# Mutating a nanobody against a Pseudomonas thioredoxin

The starting design is a 122-residue nanobody that sits against a largely helical face of a thiol reductase thioredoxin from an unclassified Pseudomonas. All structures and binding effects here come from computation, not experiment.

Target sequence: MKWPIEIHNDDEFQAFISKKTLPVILFFFNGVCDFDGNDTYVIDIINAAYNGKAIYLCVTENNLDPATIELFKKYSINKLPSYAFAIPHRPNEVFTLEKPDCFELGDYLTRFLSFDYGTNS

Starting nanobody: QVQLVESGGGLVQAGGSLRLSCAASGRTSDILSIGWFRQAPGKERDIVAAIILETGKLYYADSVKGRFTISRDNAKNTVYLQMNSLKPEDTAVYYCNAWLLNTPTGLIYPSWGQGTQVTVSS

Residues are numbered sequentially along each chain, without an antibody numbering scheme. The nanobody's first two binding loops, CDR1 and CDR2, gather around target Y41, D44 and I45, while its framework reaches target N38, Y41 and F103. In the third loop, CDR3, W99 spans target Y41, I45 and F103, and residues 106 to 108 lie beside target Y50 and T110.

Each mutant is built on the best design so far, the working design, and compared with it.

## S33A and E54S

With S33A and E54S in place, the binder is predicted to outperform the starting design. In CDR1, alanine gives up serine's hydrogen bond to target Y41 but still rests against that ring and target I45, a greasy setting that may suit a methyl group. CDR2 position 54 makes no lasting target contact before or after. Farther away, the backbone of binder I108 gains hydrogen bonds to target Y50 and T110. Either mutation could be responsible, and both enter the working design.

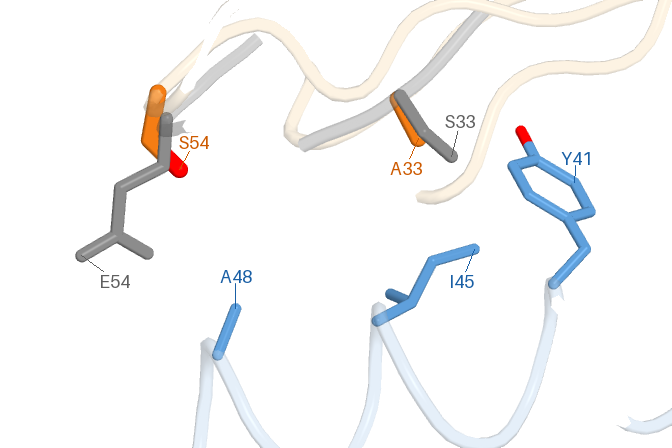
S33A and E54S with target Y41, I45 and A48, showing old side chains in gray, new ones in orange and target residues in blue. Here and below, any dashes link polar atoms that lie close in one sampled model; the text counts only contacts that most of the models share.

## I108Y and P110I

With I108Y and P110I in place, predicted binding falls sharply. In the working design's CDR3, I108 nestles among target I45, I46, A49 and Y50, and P110 touches target F103. The mutant cannot be placed reliably on the target, so its contacts are unknown. Tyrosine may be too bulky for isoleucine's niche. Neither mutation is kept.

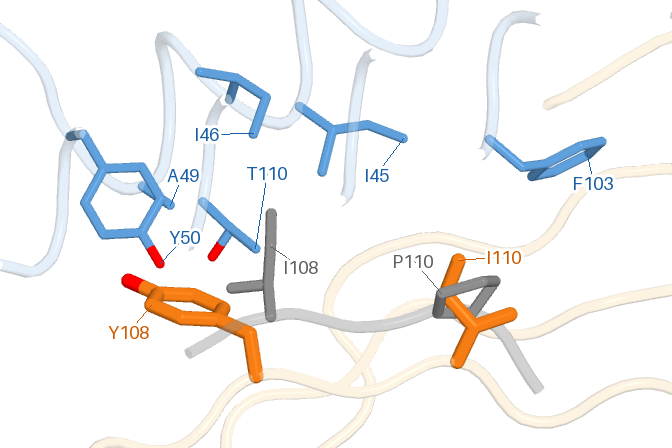
I108Y and P110I laid onto the earlier design's pose, with target I45, I46, A49, Y50, F103 and T110.

## I52L and P110Y

The modelled grip of the I52L/P110Y mutant on the target tightens. In CDR2, leucine meets target D44 and I45 just as isoleucine does. In CDR3, tyrosine keeps proline's contact with target F103 and adds a hydrogen bond to target D107. An aromatic ring with a polar tip plausibly suits those neighbours, though its effect is not isolated.

Binder L32, F37 and N97 also pick up target I45, C102 and F103, respectively, while the framework loses its hydrogen bonds to target N38 and binder F37 leaves target Y41. Both mutations carry forward.

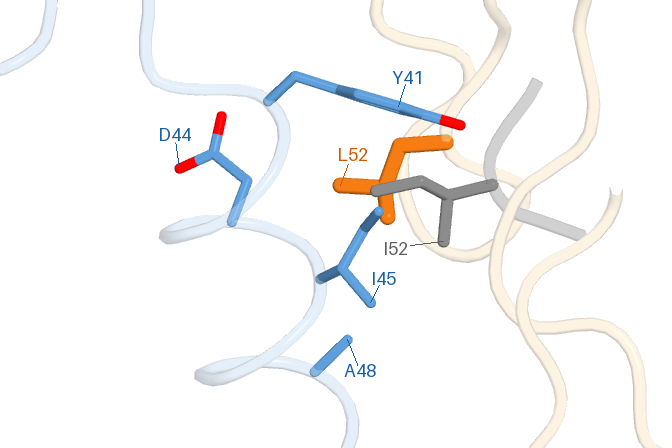
I52L beside target Y41, D44, I45 and A48.

## L52M and K57V

The L52M/K57V mutant is expected to bind less strongly. Methionine preserves leucine's contacts with target D44 and I45. Valine, also in CDR2, cannot replace lysine's salt bridge to target D44 or its hydrogen bond to target T40, and binder L32 slips off target I45. The missing charge pair seems the likeliest cost. The working design stands.

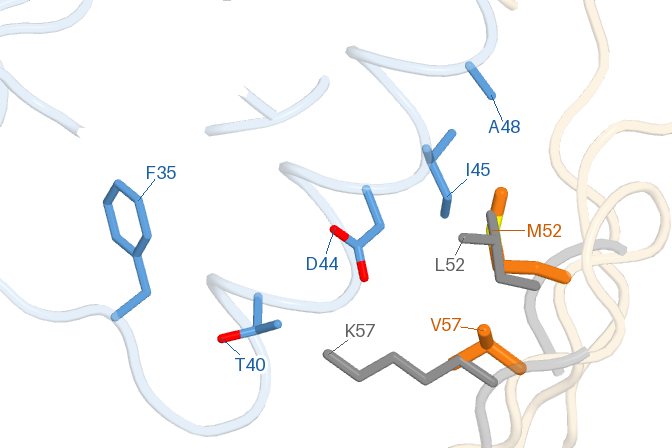
L52M and K57V near target T40, D44 and I45.

## W99F and I108V

The predictions class W99F with I108V as affinity-lowering. Binder W99 stretches across target V42, I45, C102, F103 and G106, whereas the smaller phenylalanine reaches target Y41, I45 and F103. Valine at binder position 108 loses target A49 but stays against target Y50 and T110, forming backbone hydrogen bonds to them. Shrinking both CDR3 side chains together may leave the interface underfilled, and the pair is dropped.

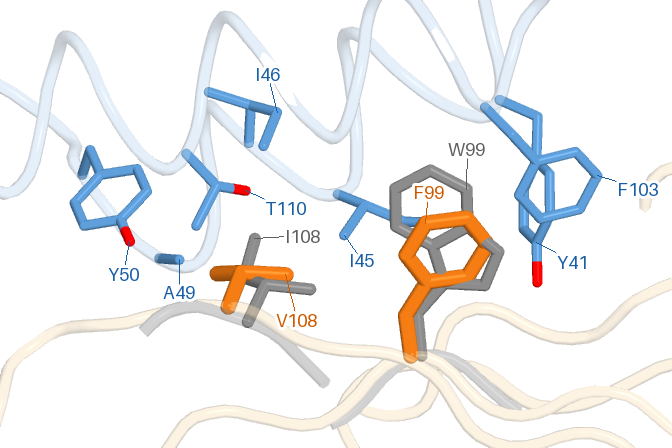
W99F and I108V among target Y41, I45, A49, Y50, F103 and T110.

## W99R and L107Y

Carrying W99R and L107Y, the binder is predicted to underperform the working design by a wide margin. Arginine retains only target I45 and F103 from tryptophan's contacts and brings a charge into a nonpolar patch, probably at a price. Further along CDR3, tyrosine settles on target T110, where leucine only brushes target Y50, T110 and S114. Binder L32 and N97 also lose contacts, and binder Y110 loses its hydrogen bond to target D107. Both mutations are discarded.

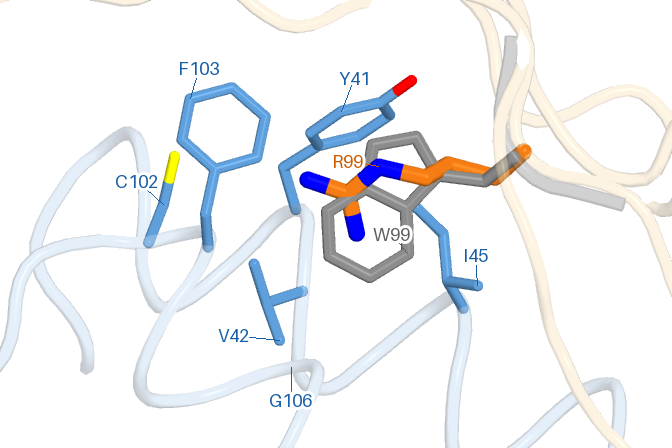
W99R with target Y41, V42, I45, C102, F103 and G106.

## L32I and L101I

With L32I and L101I, computed binding falls. CDR1 residue 32 still touches target I45, and CDR3 residue 101 still touches target A49. The losses appear elsewhere: binder W99 parts from target V42 and C102, and binder I108 from target A49. Isoleucine branches closer to the backbone than leucine, which may nudge its neighbours out of position. Both leucines stay.

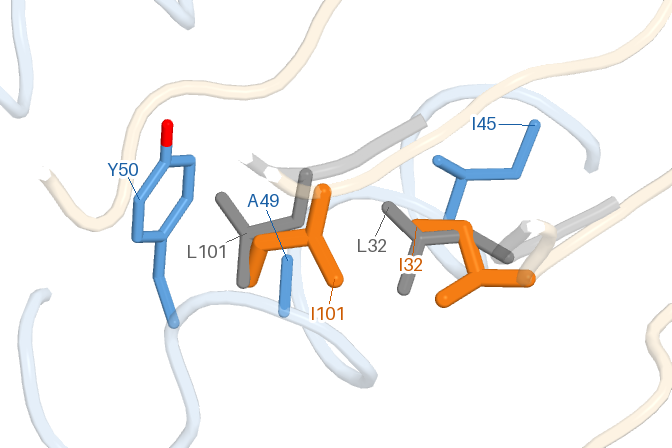
L32I and L101I beside target I45, A49 and Y50.

## L107K and Y110G

The L107K/Y110G mutant's predicted hold on the target loosens greatly. Lysine lies against target T110, which leucine only skims. Glycine, however, merely grazes target F103 and gives up tyrosine's hydrogen bond to target D107. Binder F37 regains target Y41, but binder L32 and W99 lose target I45 and V42, respectively. Removing the ring may both uncover F103 on the target and make CDR3 floppier. The working design is unchanged.

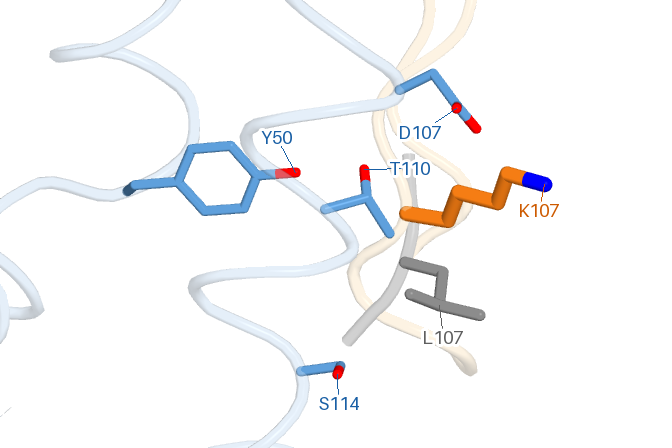
L107K near target Y50, D107, T110 and S114.

## I34L and Y110V

The I34L/Y110V mutant is predicted to bind less strongly. CDR1 residue 34 goes from a faint touch on target Y41 to no persistent contact. Valine at binder position 110 holds neither target F103 nor D107. Binder N97 also leaves target F103, while binder W99 trades target C102 for Y41 and binder I108 gains target I46. The result again suggests that tyrosine's reach matters, and neither mutation is retained.

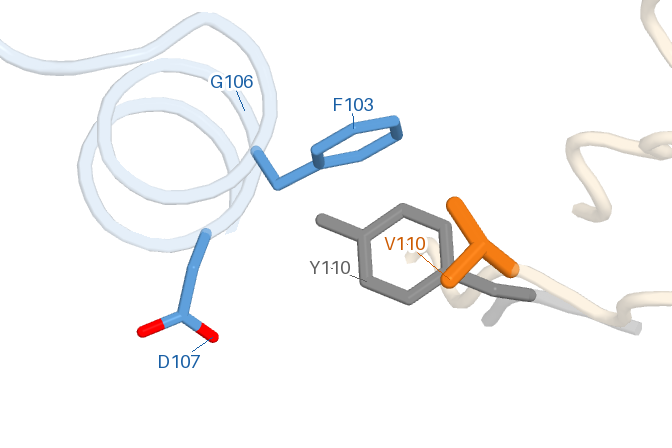
Y110V with target F103, G106 and D107.

## L101N and L107H

The L101N/L107H pair is computed to lower affinity. In CDR3, histidine makes fuller contact with target T110 and S114 than leucine does. But asparagine scarcely reaches target A49, which binder L101 had covered, and binder I108 loses that alanine too. Weaker nonpolar cover there may outweigh the gains, which include a backbone hydrogen bond from binder I108 to target T110. The mutant is set aside.

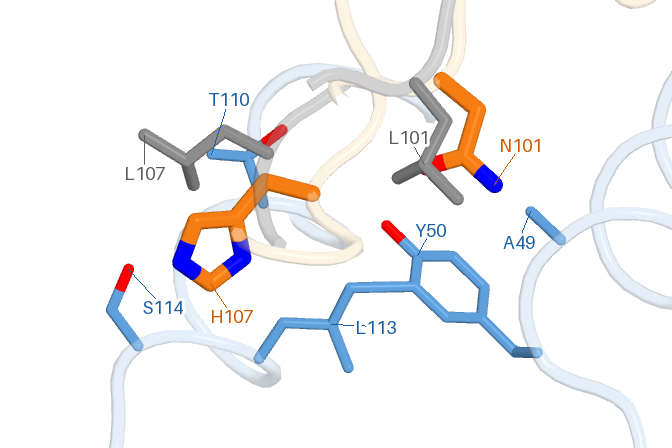
L101N and L107H near target A49, Y50, T110 and S114.

## G106K and I108R

With G106K and I108R, the binder trails far behind the working design in the predictions. Beforehand, the backbone of binder G106 hydrogen-bonds to target Y50, and binder I108 sits against target A49, Y50 and T110. No trustworthy arrangement emerges for the mutant. A long, charged arginine probably fits poorly in isoleucine's mostly nonpolar site, although the lysine may contribute. Neither is adopted.

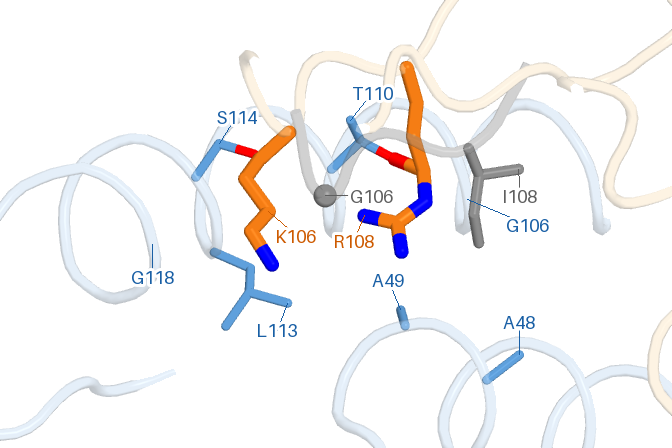
G106K and I108R on the binder, with target A48, A49, T110, L113 and S114.

## Y59R and L107F

With Y59R and L107F in place, modelled binding drops steeply. In CDR2, Y59 lies against target Y41 and D44 and hydrogen-bonds to the latter. Arginine looks like a fair substitute, keeping target Y41, forming a salt bridge with target D44 and bonding to the backbone of target N38. In CDR3, phenylalanine swaps leucine's light contacts for a firmer one on target S114, while binder W99 and I108 lose target C102 and A49, respectively. These contacts do not readily explain so large a drop. The pair is left behind.

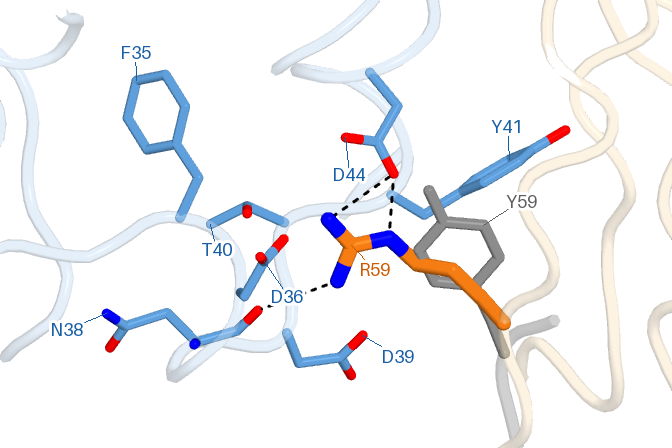
Y59R beside target N38, T40, Y41 and D44.

## L100W and I108V

The computed grip of the L100W/I108V mutant tightens. CDR3 position 100 has no sustained target contact as either leucine or tryptophan. Valine covers less of the target than isoleucine, but stays against target Y50 and makes backbone hydrogen bonds to target Y50 and T110. Framework F37 and I47 gain target Y41 and N38, respectively, as contacts with target C102 and A49 fade.

Since I108V lost ground alongside W99F, its effect may depend on its partner, or W100 may help by shaping the loop. Both mutations join the working design.

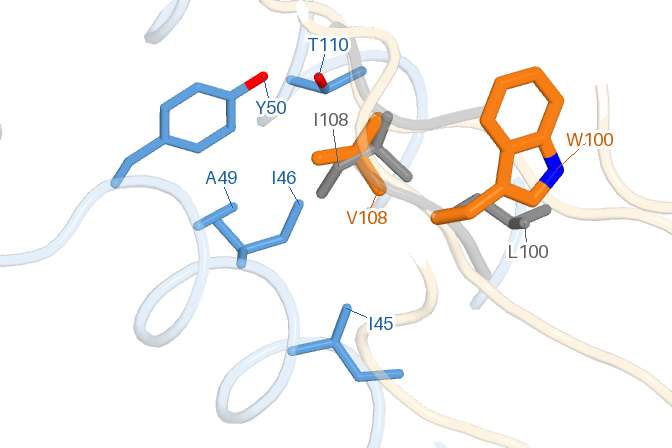
L100W and I108V with target I45, I46, A49, Y50 and T110.

## L53I and G106L

The L53I/G106L mutant is expected to bind about as strongly as the working design. CDR2 position 53 has no regular contact with the target in either form. In CDR3, leucine preserves glycine's hydrogen bond to target Y50, presumably because that bond uses the backbone. With no clear gain, the working design stays as it is.

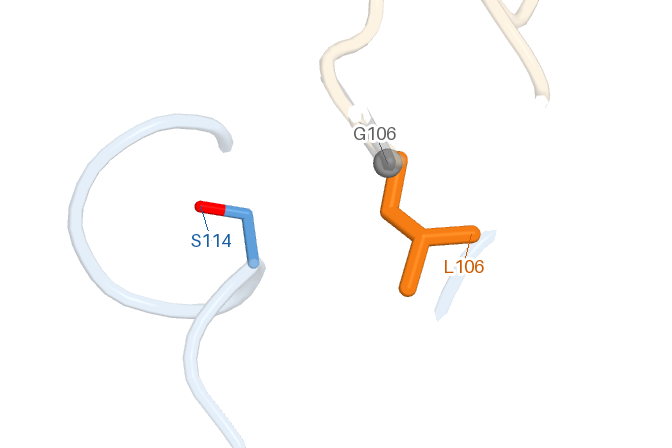
Binder mutation G106L with target S114.

## N97D and L107F

The N97D/L107F mutant is predicted to have lower affinity. At the base of CDR3, aspartate loses asparagine's glancing contacts with target Y41 and F103. Binder L107 now lies along target T110, R111 and S114, and phenylalanine keeps only the last of these. A poorer fit of the rigid ring, a new charge near aromatic residues, or both could account for the loss. Neither mutation carries forward.

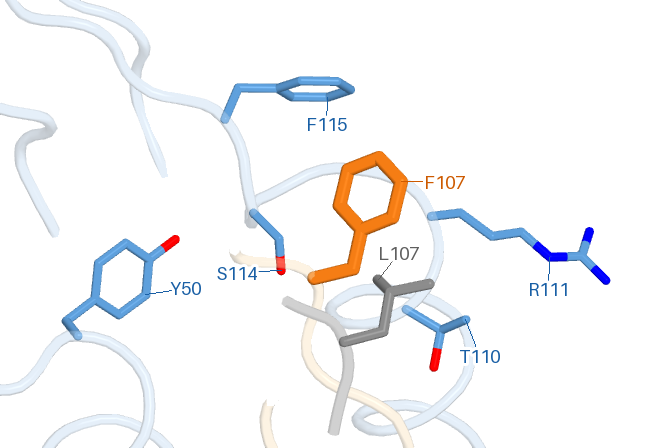
L107F near target Y50, T110, R111, S114 and F115.

## Y59F and L107F

With Y59F and L107F, the binder is computed to fall far short of the working design. Without its hydroxyl, CDR2 residue 59 keeps target Y41 but loses all contact with target D44, including the hydrogen bond. Binder F107 touches target T110 and S114 but misses R111, and binder V108 loses its backbone bond to target T110. The drop is larger than when L107F accompanies N97D, which hints that the hydroxyl matters. Both mutations are dropped.

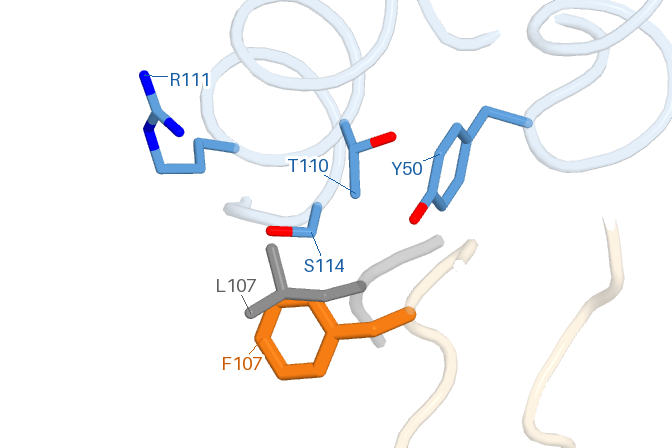
L107F beside target Y50, T110, R111 and S114.

## L52G and W99Y

With L52G and W99Y, predicted binding plunges. In the working design, L52 covers target D44 and I45, and W99 bridges target Y41, V42, I45, F103 and G106. The mutant's position on the target is too uncertain to read contacts from. Deleting one side chain and shrinking the other plausibly hollows out the interface around target I45. The working design is retained.

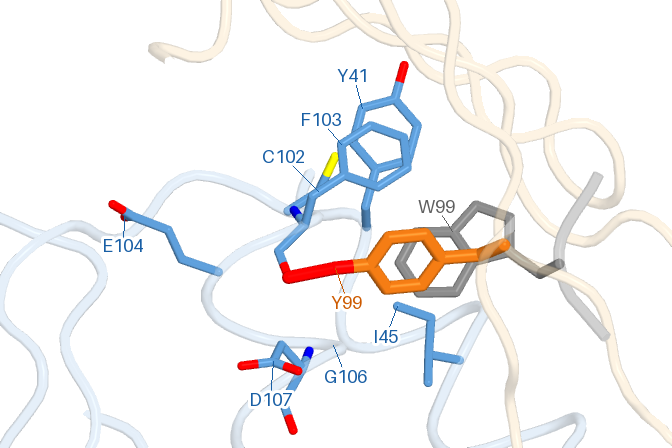
W99Y with target Y41, I45, C102, F103 and G106.

## The final design: S33A, I52L, E54S, L100W, I108V and P110Y

The best design overall is the one reached with L100W and I108V. It is predicted to bind far better than the starting nanobody, with moderate confidence in its modelled interface.

Final nanobody: QVQLVESGGGLVQAGGSLRLSCAASGRTSDILAIGWFRQAPGKERDIVAAILLSTGKLYYADSVKGRFTISRDNAKNTVYLQMNSLKPEDTAVYYCNAWWLNTPTGLVYYSWGQGTQVTVSS

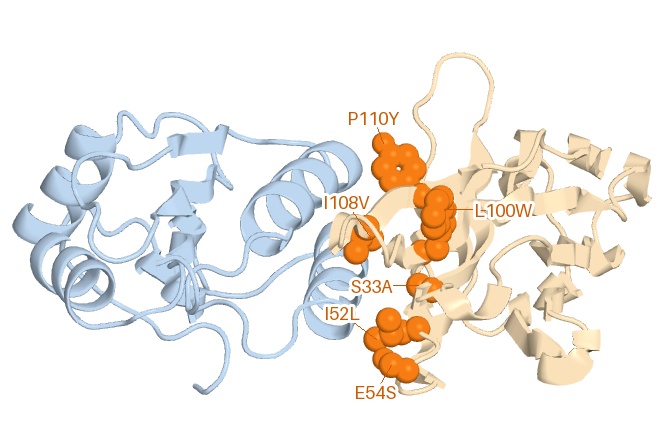
The whole final complex, with the target in pale blue, the binder in pale orange and side chains that differ from the start as orange spheres.

## What this target wants from a binder

Because every mutation came with a partner, preferences at single positions are inferences. The predictions favor broad nonpolar cover over target Y41, I45 and F103. Binder W99 spans that patch, with a small alanine at 33 and leucines at 32 and 52 around target I45, and aromatic F37, Y110 and W112 around target F103. Binder Y110 keeps that contact in the final model without its earlier hydrogen bond to target D107, so its ring may be the more lasting asset.

Target D44 appears to want both a positive charge and a hydroxyl, supplied by binder K57 and Y59. Near target Y50 and T110, the favored binder has leucine at 107, a compact branched residue such as valine at 108, and backbone hydrogen bonds from 106 and 108. It also carries S54 and W100, although neither has a steady contact that would explain a benefit.

On the binder, the predictions argue against shrinking or charging position 99, putting bulky or charged residues at 108, replacing L107 with a ring or a charge, trimming Y110, and giving up K57 or Y59.